Target, a DUF1843 domain-containing protein: MKNFANAEFSPEVIDLMTIALEAAVATLPEPVHSSHVNALAESILRTAGAGERDILNLQRIALMELQLATRN

Starting binder, a nanobody (VHH) of 119 residues: QVQLVESGGGLVQPGGSLRLSCAASGSIDHILAMGWYRQAPGEQRESVASMAGNGFTEYADSVKGRFTISRDNAKNTVALQMNSLKPEDTAVYYCHAIVITYMTIGSYWGQGTQVTVSS

Computed backbone of the complex, before any changes:
């Protein structure tokens, strides 16, 4: 549990979540839709909330979840 | 460049109710989560209730069935309805939000509002 009197995420974890988001978005074809950016960020938040701290894993899981969400 | 402003705190008797409100303003592209935390003197801040952008809610076990979080997306506002208040609910309650601005994820806190449940 992160507990710098802040709650869920330390500033360091927030930063790595942003790095993962930027990396994931960079792999998307242009134009990048805001709905896709939001979905990636929601996945990263959920996955980091479950304890994941590896930027590559955050990025890869987010891209996989986006691919699954855009099927159908 | 995001501000959270809480309101609705105060003094109430055990068994009473309060409604807290928090409004987010500033450079916000999307709100990923908003929620409420509380801290009593000498204790660590603890999560009370949260709502993700998709509407999923979570509550601390100690408040389930008594507190309800709700959100008005049009106003970037979250509220906490607190019923059946107990002395152990006495704390400073903080609004918290996780947002996206320009693909940057940010975490923001309000200044806090005091809730005192006096027996």
């Amino acid at each position: 549990m992160k507990n710098f009197a802040n709650a869920e995420f330390s500033p360091e974890v927030i930063d790595l979540m942003t790095i993962a988001l930027e990396a994931a978005v960079a792999t998307l074809p242009e134009p990048v839709h805001s709905s896709h950016v939001n979905a990636l960020a929601e996945s990263i938040l959920r996955t980091a909330g479950a304890g994941e701290r590896d930027i590559l894993n955050l990025q890869r899981i987010a891209l996989m979840e986006l691919q699954l969400a855009t099927r159908n | 460049q995001v501000q959270l402003v809480e309101s609705g705190g105060g003094l109430v008797q055990p068994g009473g109710s309060l409604r807290l409100s928090c409004a987010a303003s500033g450079s916000i592209d999307h709100i990923l989560a908003m929620g409420w935390y509380r801290q009593a003197p000498g204790e660590q801040r603890e999560s009370v209730a949260s709502m993700a952008g998709n509407g999923f809610t979570e509550y601390a076990d100690s408040v389930k069935g008594r507190f309800t979080i709700s959100r008005d997306n049009a106003k970037n506002t979250v509220a906490l309805q607190m019923n059946s208040l107990k002395p152990e609910d006495t704390a400073v309650y903080y609004c918290h939000a996780i947002v996206i601005t320009y693909m940057t994820i940010g975490s923001y806190w309000g200044q806090g509002t005091q809730v005192t449940v006096s027996s």

The site combines a helical surface with the target's N-terminal loop. At the start, the binder's CDR1 meets target N38, A41 and E42, while CDR3 covers a largely nonpolar patch including target F9, I14, L21 and L45. Numbering is sequential along each chain rather than by an antibody scheme.

All structures and binding outcomes here are computational estimates, and none has been measured. Each variant is made from and compared with the reference, the best design up to that point.

## Variant 1: two CDR3 hydroxyls

Binder T104 rests on target T18, and S107 on target I14. Could T104->A/S107->T boost affinity?

No, binding is predicted to weaken. A104 only grazes T18, while T107 still meets I14 and binder S47 gains a hydrogen bond to target N6. Thinner contact at T18 may be the cost, though neither mutation is tested alone.

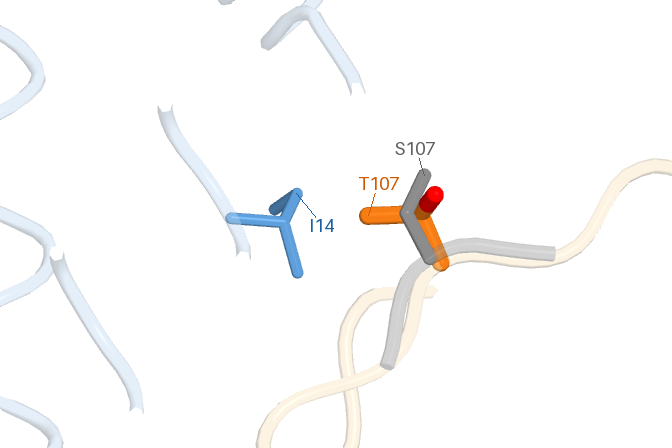
S107->T beside target I14, with the old side chain gray, the new one orange and target residues blue. Throughout, dashed lines are the polar contacts of just the one model drawn; the discussion ignores those that don't recur across predictions.

## Variant 2: position 105

In CDR3, I105 lies against target I14, M17 and L21, and its backbone hydrogen-bonds to target T18. Does I105->V help or harm binding?

It harms predicted binding severely, and the complex can no longer be modelled reliably. Valine is only one carbon smaller, which suggests that this hydrophobic patch needs isoleucine's full reach.

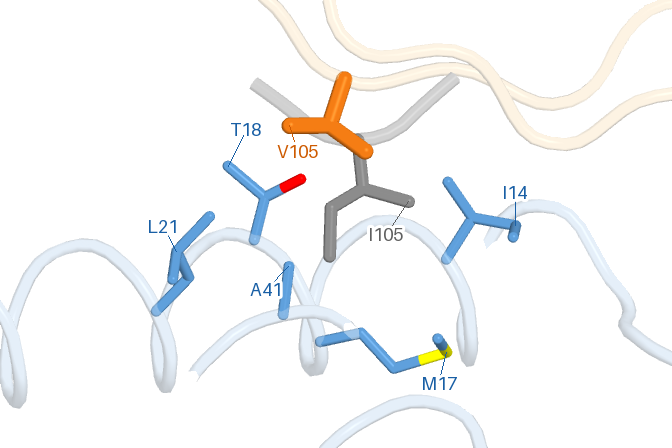
I105->V laid onto the earlier design's pose, with target I14, M17, T18, L21 and A41.

## Variant 3: position 30

H30 in CDR1 touches target N38 and hydrogen-bonds to target E42. Is the H30->Y version a better binder than the reference?

Yes, it is predicted to be better, and it becomes the reference. Y30 keeps both interactions and also lies against E42, while binder S47 and S50 gain contact with target N6 and A5. The larger ring probably covers more surface while still offering the carboxylate a donor.

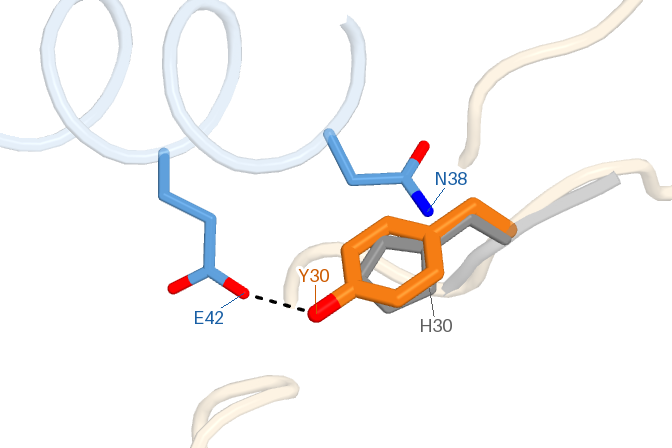
H30->Y with target N38 and E42.

## Variant 4: two glycines

G53 in CDR2 just brushes target E42, as G106 in CDR3 does target I14. Could G53->D/G106->D strengthen binding?

No, predicted binding falls sharply. D53 presses its negative charge close to E42, and D106 remains marginal at I14. Binder R45, E58 and S107 lose their links to target E8, N3 and I14, respectively. Repulsion is a plausible cause, although losing glycine's flexibility at 106 could also matter.

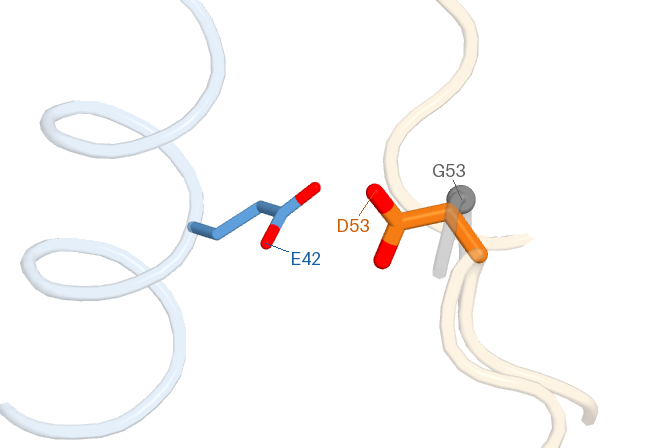
G53->D next to target E42.

## Variant 5: positions 32 and 98

L32 in CDR1 sits against target A41 and E42, and I98 in CDR3 against target F9 and L45. Is L32->V/I98->A a help or a harm?

A large predicted harm, with no dependable placement of the binder. Shortening both side chains presumably leaves hydrophobic space unfilled, but their shares of the loss cannot be separated.

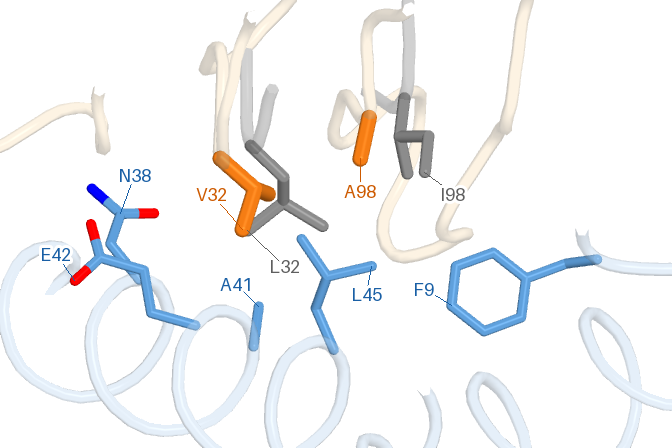
L32->V/I98->A with target F9, N38, A41, E42 and L45.

## Variant 6: positions 52 and 100

A52 in CDR2 contacts target F4, and I100 in CDR3 contacts target A41. Does A52->I/I100->F make a better binder than the reference?

No, a much poorer one in the prediction. I52 now meets target L45, F100 meets target L21 and V37, and binder F56 reaches target R46. However, binder S47, S50 and E58 lose contacts with the target's N-terminal loop. The added bulk may shift the fit at that loop's expense.

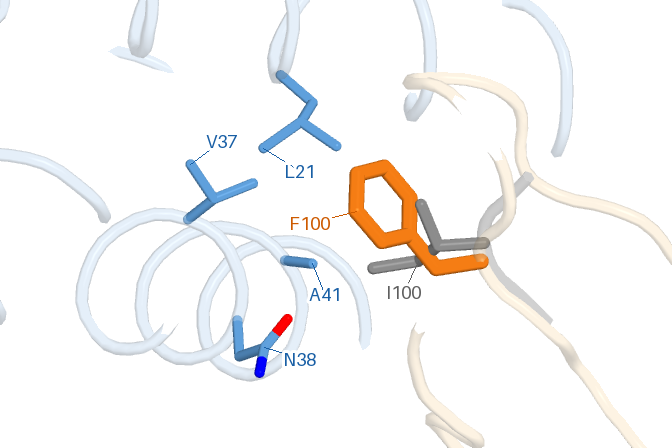
I100->F with target L21, V37, N38 and A41.

## Variant 7: position 30 again

Binder Y30 covers target N38 and E42 and hydrogen-bonds to the latter. Could Y30->L raise affinity?

No, the expected affinity drops steeply. L30 touches both residues but cannot make the hydrogen bond. Histidine and tyrosine each supply a ring and a donor, so nonpolar contact alone seems insufficient here.

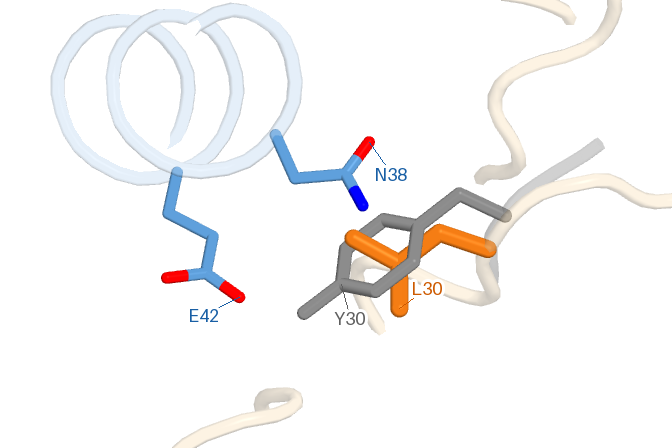
Y30->L with target N38 and E42.

## Variant 8: positions 53 and 104

Binder G53 has only a glancing contact with target E42, and T104 rests on target T18. Does G53->S/T104->R help or harm?

It helps predicted binding, and both mutations enter the reference. S53 hydrogen-bonds to E42, while R104 keeps the T18 contact and forms salt bridges with target D15 and E22. Binder S50 also gains a hydrogen bond to the backbone of target A5. Both new side chains complement acidic residues, so either or both may be responsible.

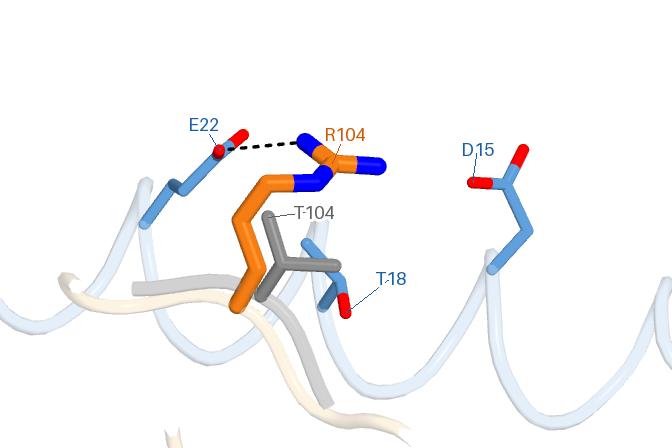
T104->R with target D15, T18 and E22.

## Variant 9: position 98

Binder I98 now touches target N6, F9 and L45. Is the I98->F version the better binder?

No, it is predicted to be poorer. F98 keeps F9 and L45 and trades N6 for target A7. Despite gains at binder L32 and E58, binder Y37 and S50 lose hydrogen bonds to the backbone of target N6 and A5. The ring probably nudges that loop out of position.

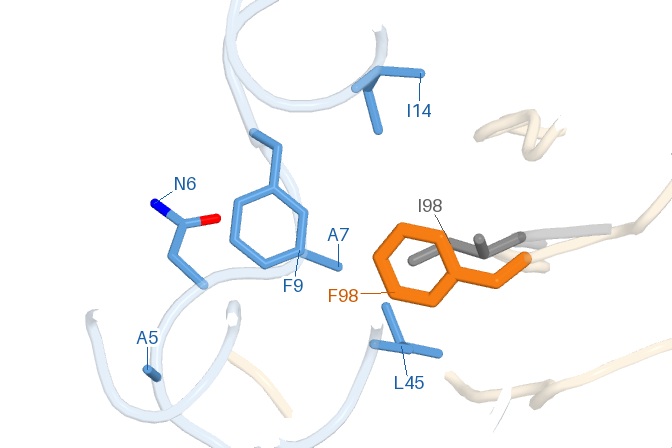
I98->F with target A5, N6, A7, F9, I14 and L45.

## Variant 10: two CDR1 positions

Binder Y30 contacts target N38 and hydrogen-bonds to target E42, while L32 lies against target A41 and E42. Could Y30->F/L32->N improve binding?

No, predicted binding is far weaker, and no trustworthy complex emerges. Phenylalanine lacks tyrosine's donor hydroxyl, and asparagine puts a polar amide where leucine offered a hydrophobic surface. Either could account for the result.

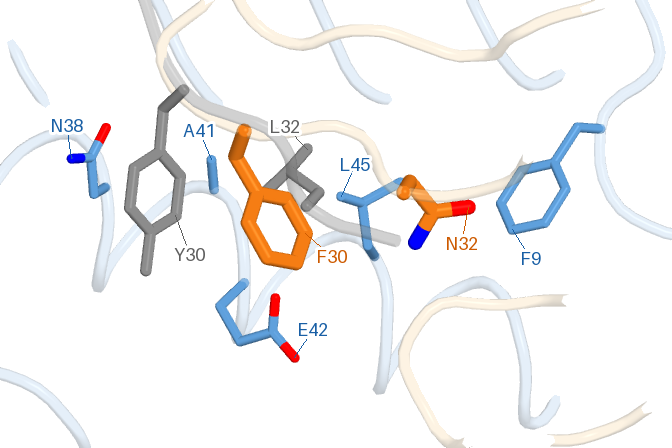
Y30->F/L32->N with target F9, N38, A41, E42 and L45.

## Variant 11: positions 53 and 98

Binder S53 hydrogen-bonds to target E42, and I98 touches target N6, F9 and L45. Does S53->R/I98->V help binding or harm it?

It does considerable harm in the prediction. R53 lies against E42 but forms neither a hydrogen bond nor a salt bridge, and V98 retains only L45. An opposite charge seems to offer little without suitable geometry, and valine may be too short to reach the loop.

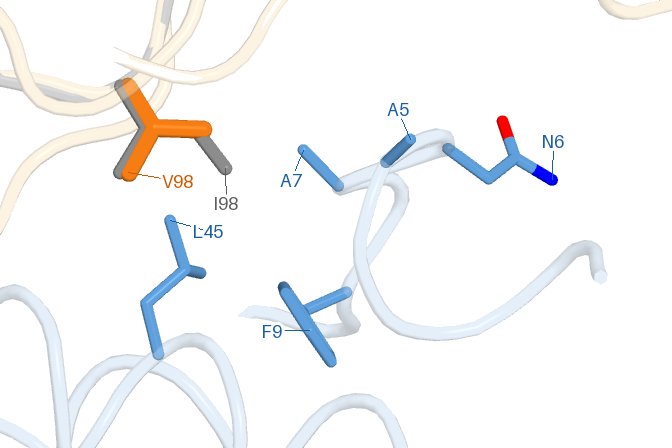
I98->V with target A5, N6, A7, F9 and L45.

## Variant 12: position 103

M103 in CDR3 meets target V25 and V37. Is the M103->L version better than the reference?

No, the two are predicted to be on par, so methionine stays. L103 meets the same valines, although binder S50 loses its hydrogen bond to target A5. Either hydrophobic side chain appears to serve.

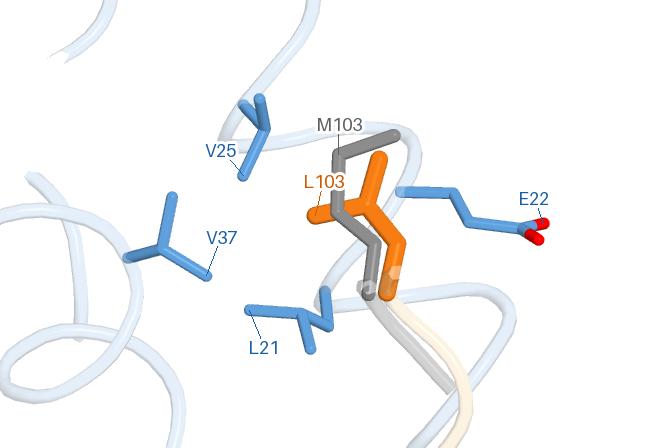
M103->L with target L21, E22, V25 and V37.

## Variant 13: positions 32 and 107

Binder L32 rests against target A41 and E42, and S107 against target I14. Could L32->I/S107->Q tighten binding?

No, computed binding is much weaker. I32 keeps its neighbors and adds target L45, while Q107 keeps I14 and reaches target F9, hydrogen-bonding to its backbone. Binder S50 loses its bond to target A5, but that also happens with M103->L at no evident cost. The contacts do not explain this result.

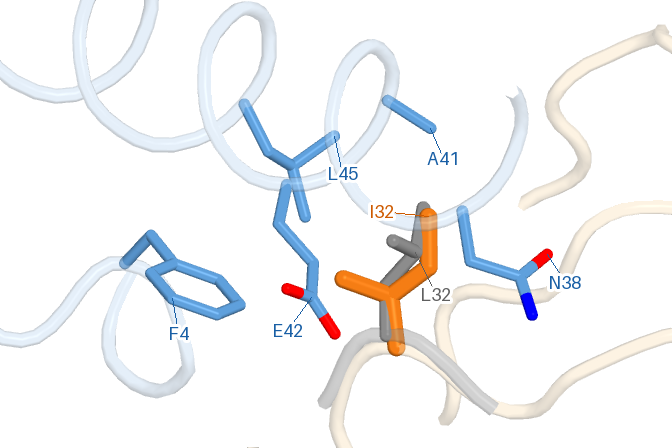
L32->I with target F4, N38, A41, E42 and L45.

## Variant 14: positions 32 and 59

Binder L32 contacts target A41 and E42, while Y59 in CDR2 skims target K2 and F4. Is L32->V/Y59->W helpful or harmful?

Very harmful, by the prediction. V32 keeps E42 but exchanges A41 for target L45, and W59 makes no consistent contact. Every variant replacing L32 fares badly, suggesting that leucine's shape matters, though each carries another mutation too.

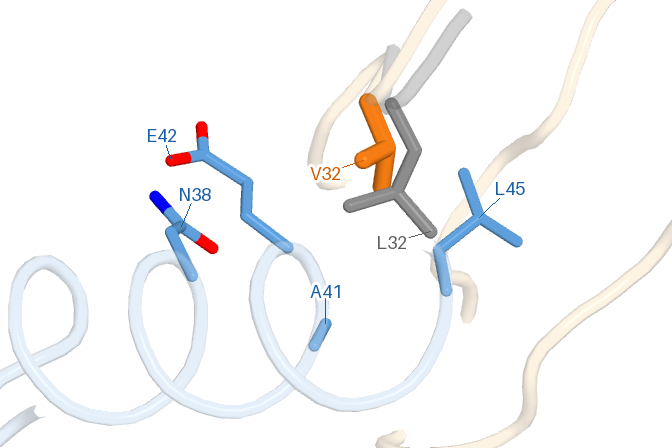
L32->V with target N38, A41, E42 and L45.

## Variant 15: position 33

A33 in CDR1 sits against target A5 and N6. Does A33->L give a better binder?

No, predicted binding is about level, and alanine is retained. L33 contacts target F4 instead, while binder Y37 and S50 lose their hydrogen bonds to the loop's backbone. The new hydrophobic contact may offset those losses.

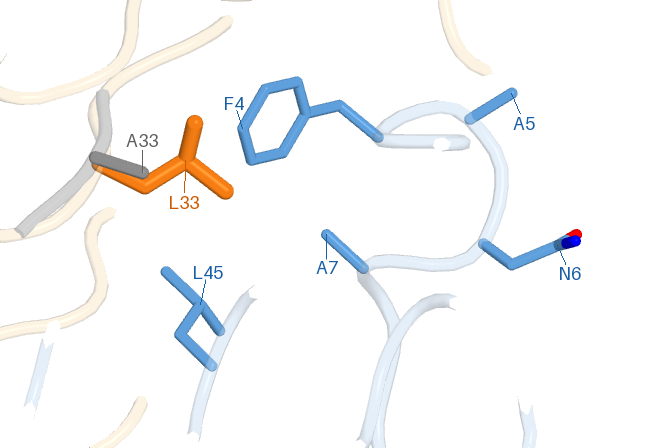
A33->L with target F4, A5, N6, A7 and L45.

## Variant 16: positions 54 and 102

Neither N54 in CDR2 nor Y102 in CDR3 holds a steady contact with the target. Could N54->E/Y102->L boost affinity?

Yes, affinity is predicted to rise, and this becomes the reference. E54 forms a salt bridge with target R46 and lies against target E42, while L102 makes no stable contact. The bridge plausibly outweighs repulsion from E42, though an indirect contribution from L102 cannot be excluded.

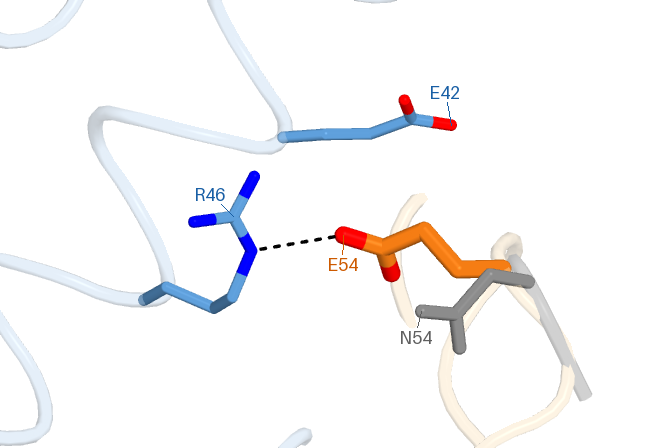
N54->E with target E42 and R46.

## What the target wants

The best design overall carries H30->Y/G53->S/N54->E/Y102->L/T104->R. Its modelled interface is confident, and it is predicted to bind far better than the starting nanobody.

Final sequence: QVQLVESGGGLVQPGGSLRLSCAASGSIDYILAMGWYRQAPGEQRESVASMASEGFTEYADSVKGRFTISRDNAKNTVALQMNSLKPEDTAVYYCHAIVITLMRIGSYWGQGTQVTVSS

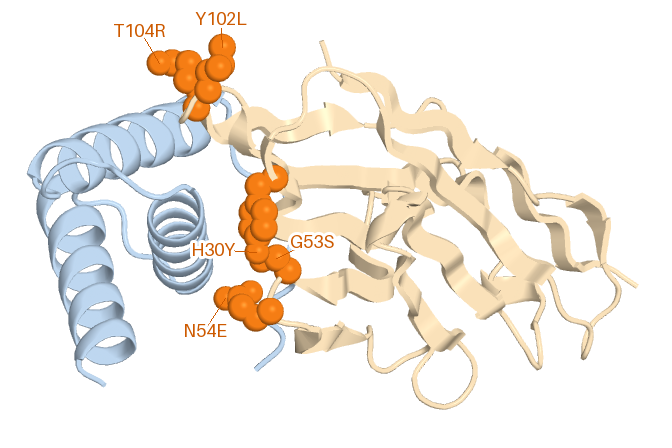
The whole final complex, with the target pale blue, the binder pale orange and side chains that differ from the start as orange spheres.

The predictions favor closely fitted aliphatic side chains at the center: binder I105 against target M17 and L21, I98 against target F9 and L45, and L32 and I100 against target A41. The evidence is most direct for I105 and I98, where single mutations are tested. Binder position 103 accepts methionine or leucine beside target V25.

Around that center, they favor polar partners. Target E42 suits a donor-bearing ring at binder position 30, preferably tyrosine, and probably a small donor such as serine at 53. Binder R104 pairs with target E22 and E54 with target R46, although each arrives alongside another mutation. In the final model, binder Y37, S50 and H96 hold the backbone of the target's N-terminal loop, while binder R45 pairs with target E8, and binder E58 and D61 with target K2.

The predictions argue against shortening I105, putting an aromatic ring at 98 or removing the donor at 30. Less certainly, they also disfavor replacing L32, shortening I98, enlarging 52 and 100 together, or placing an acid near target E42 without a positive partner within reach.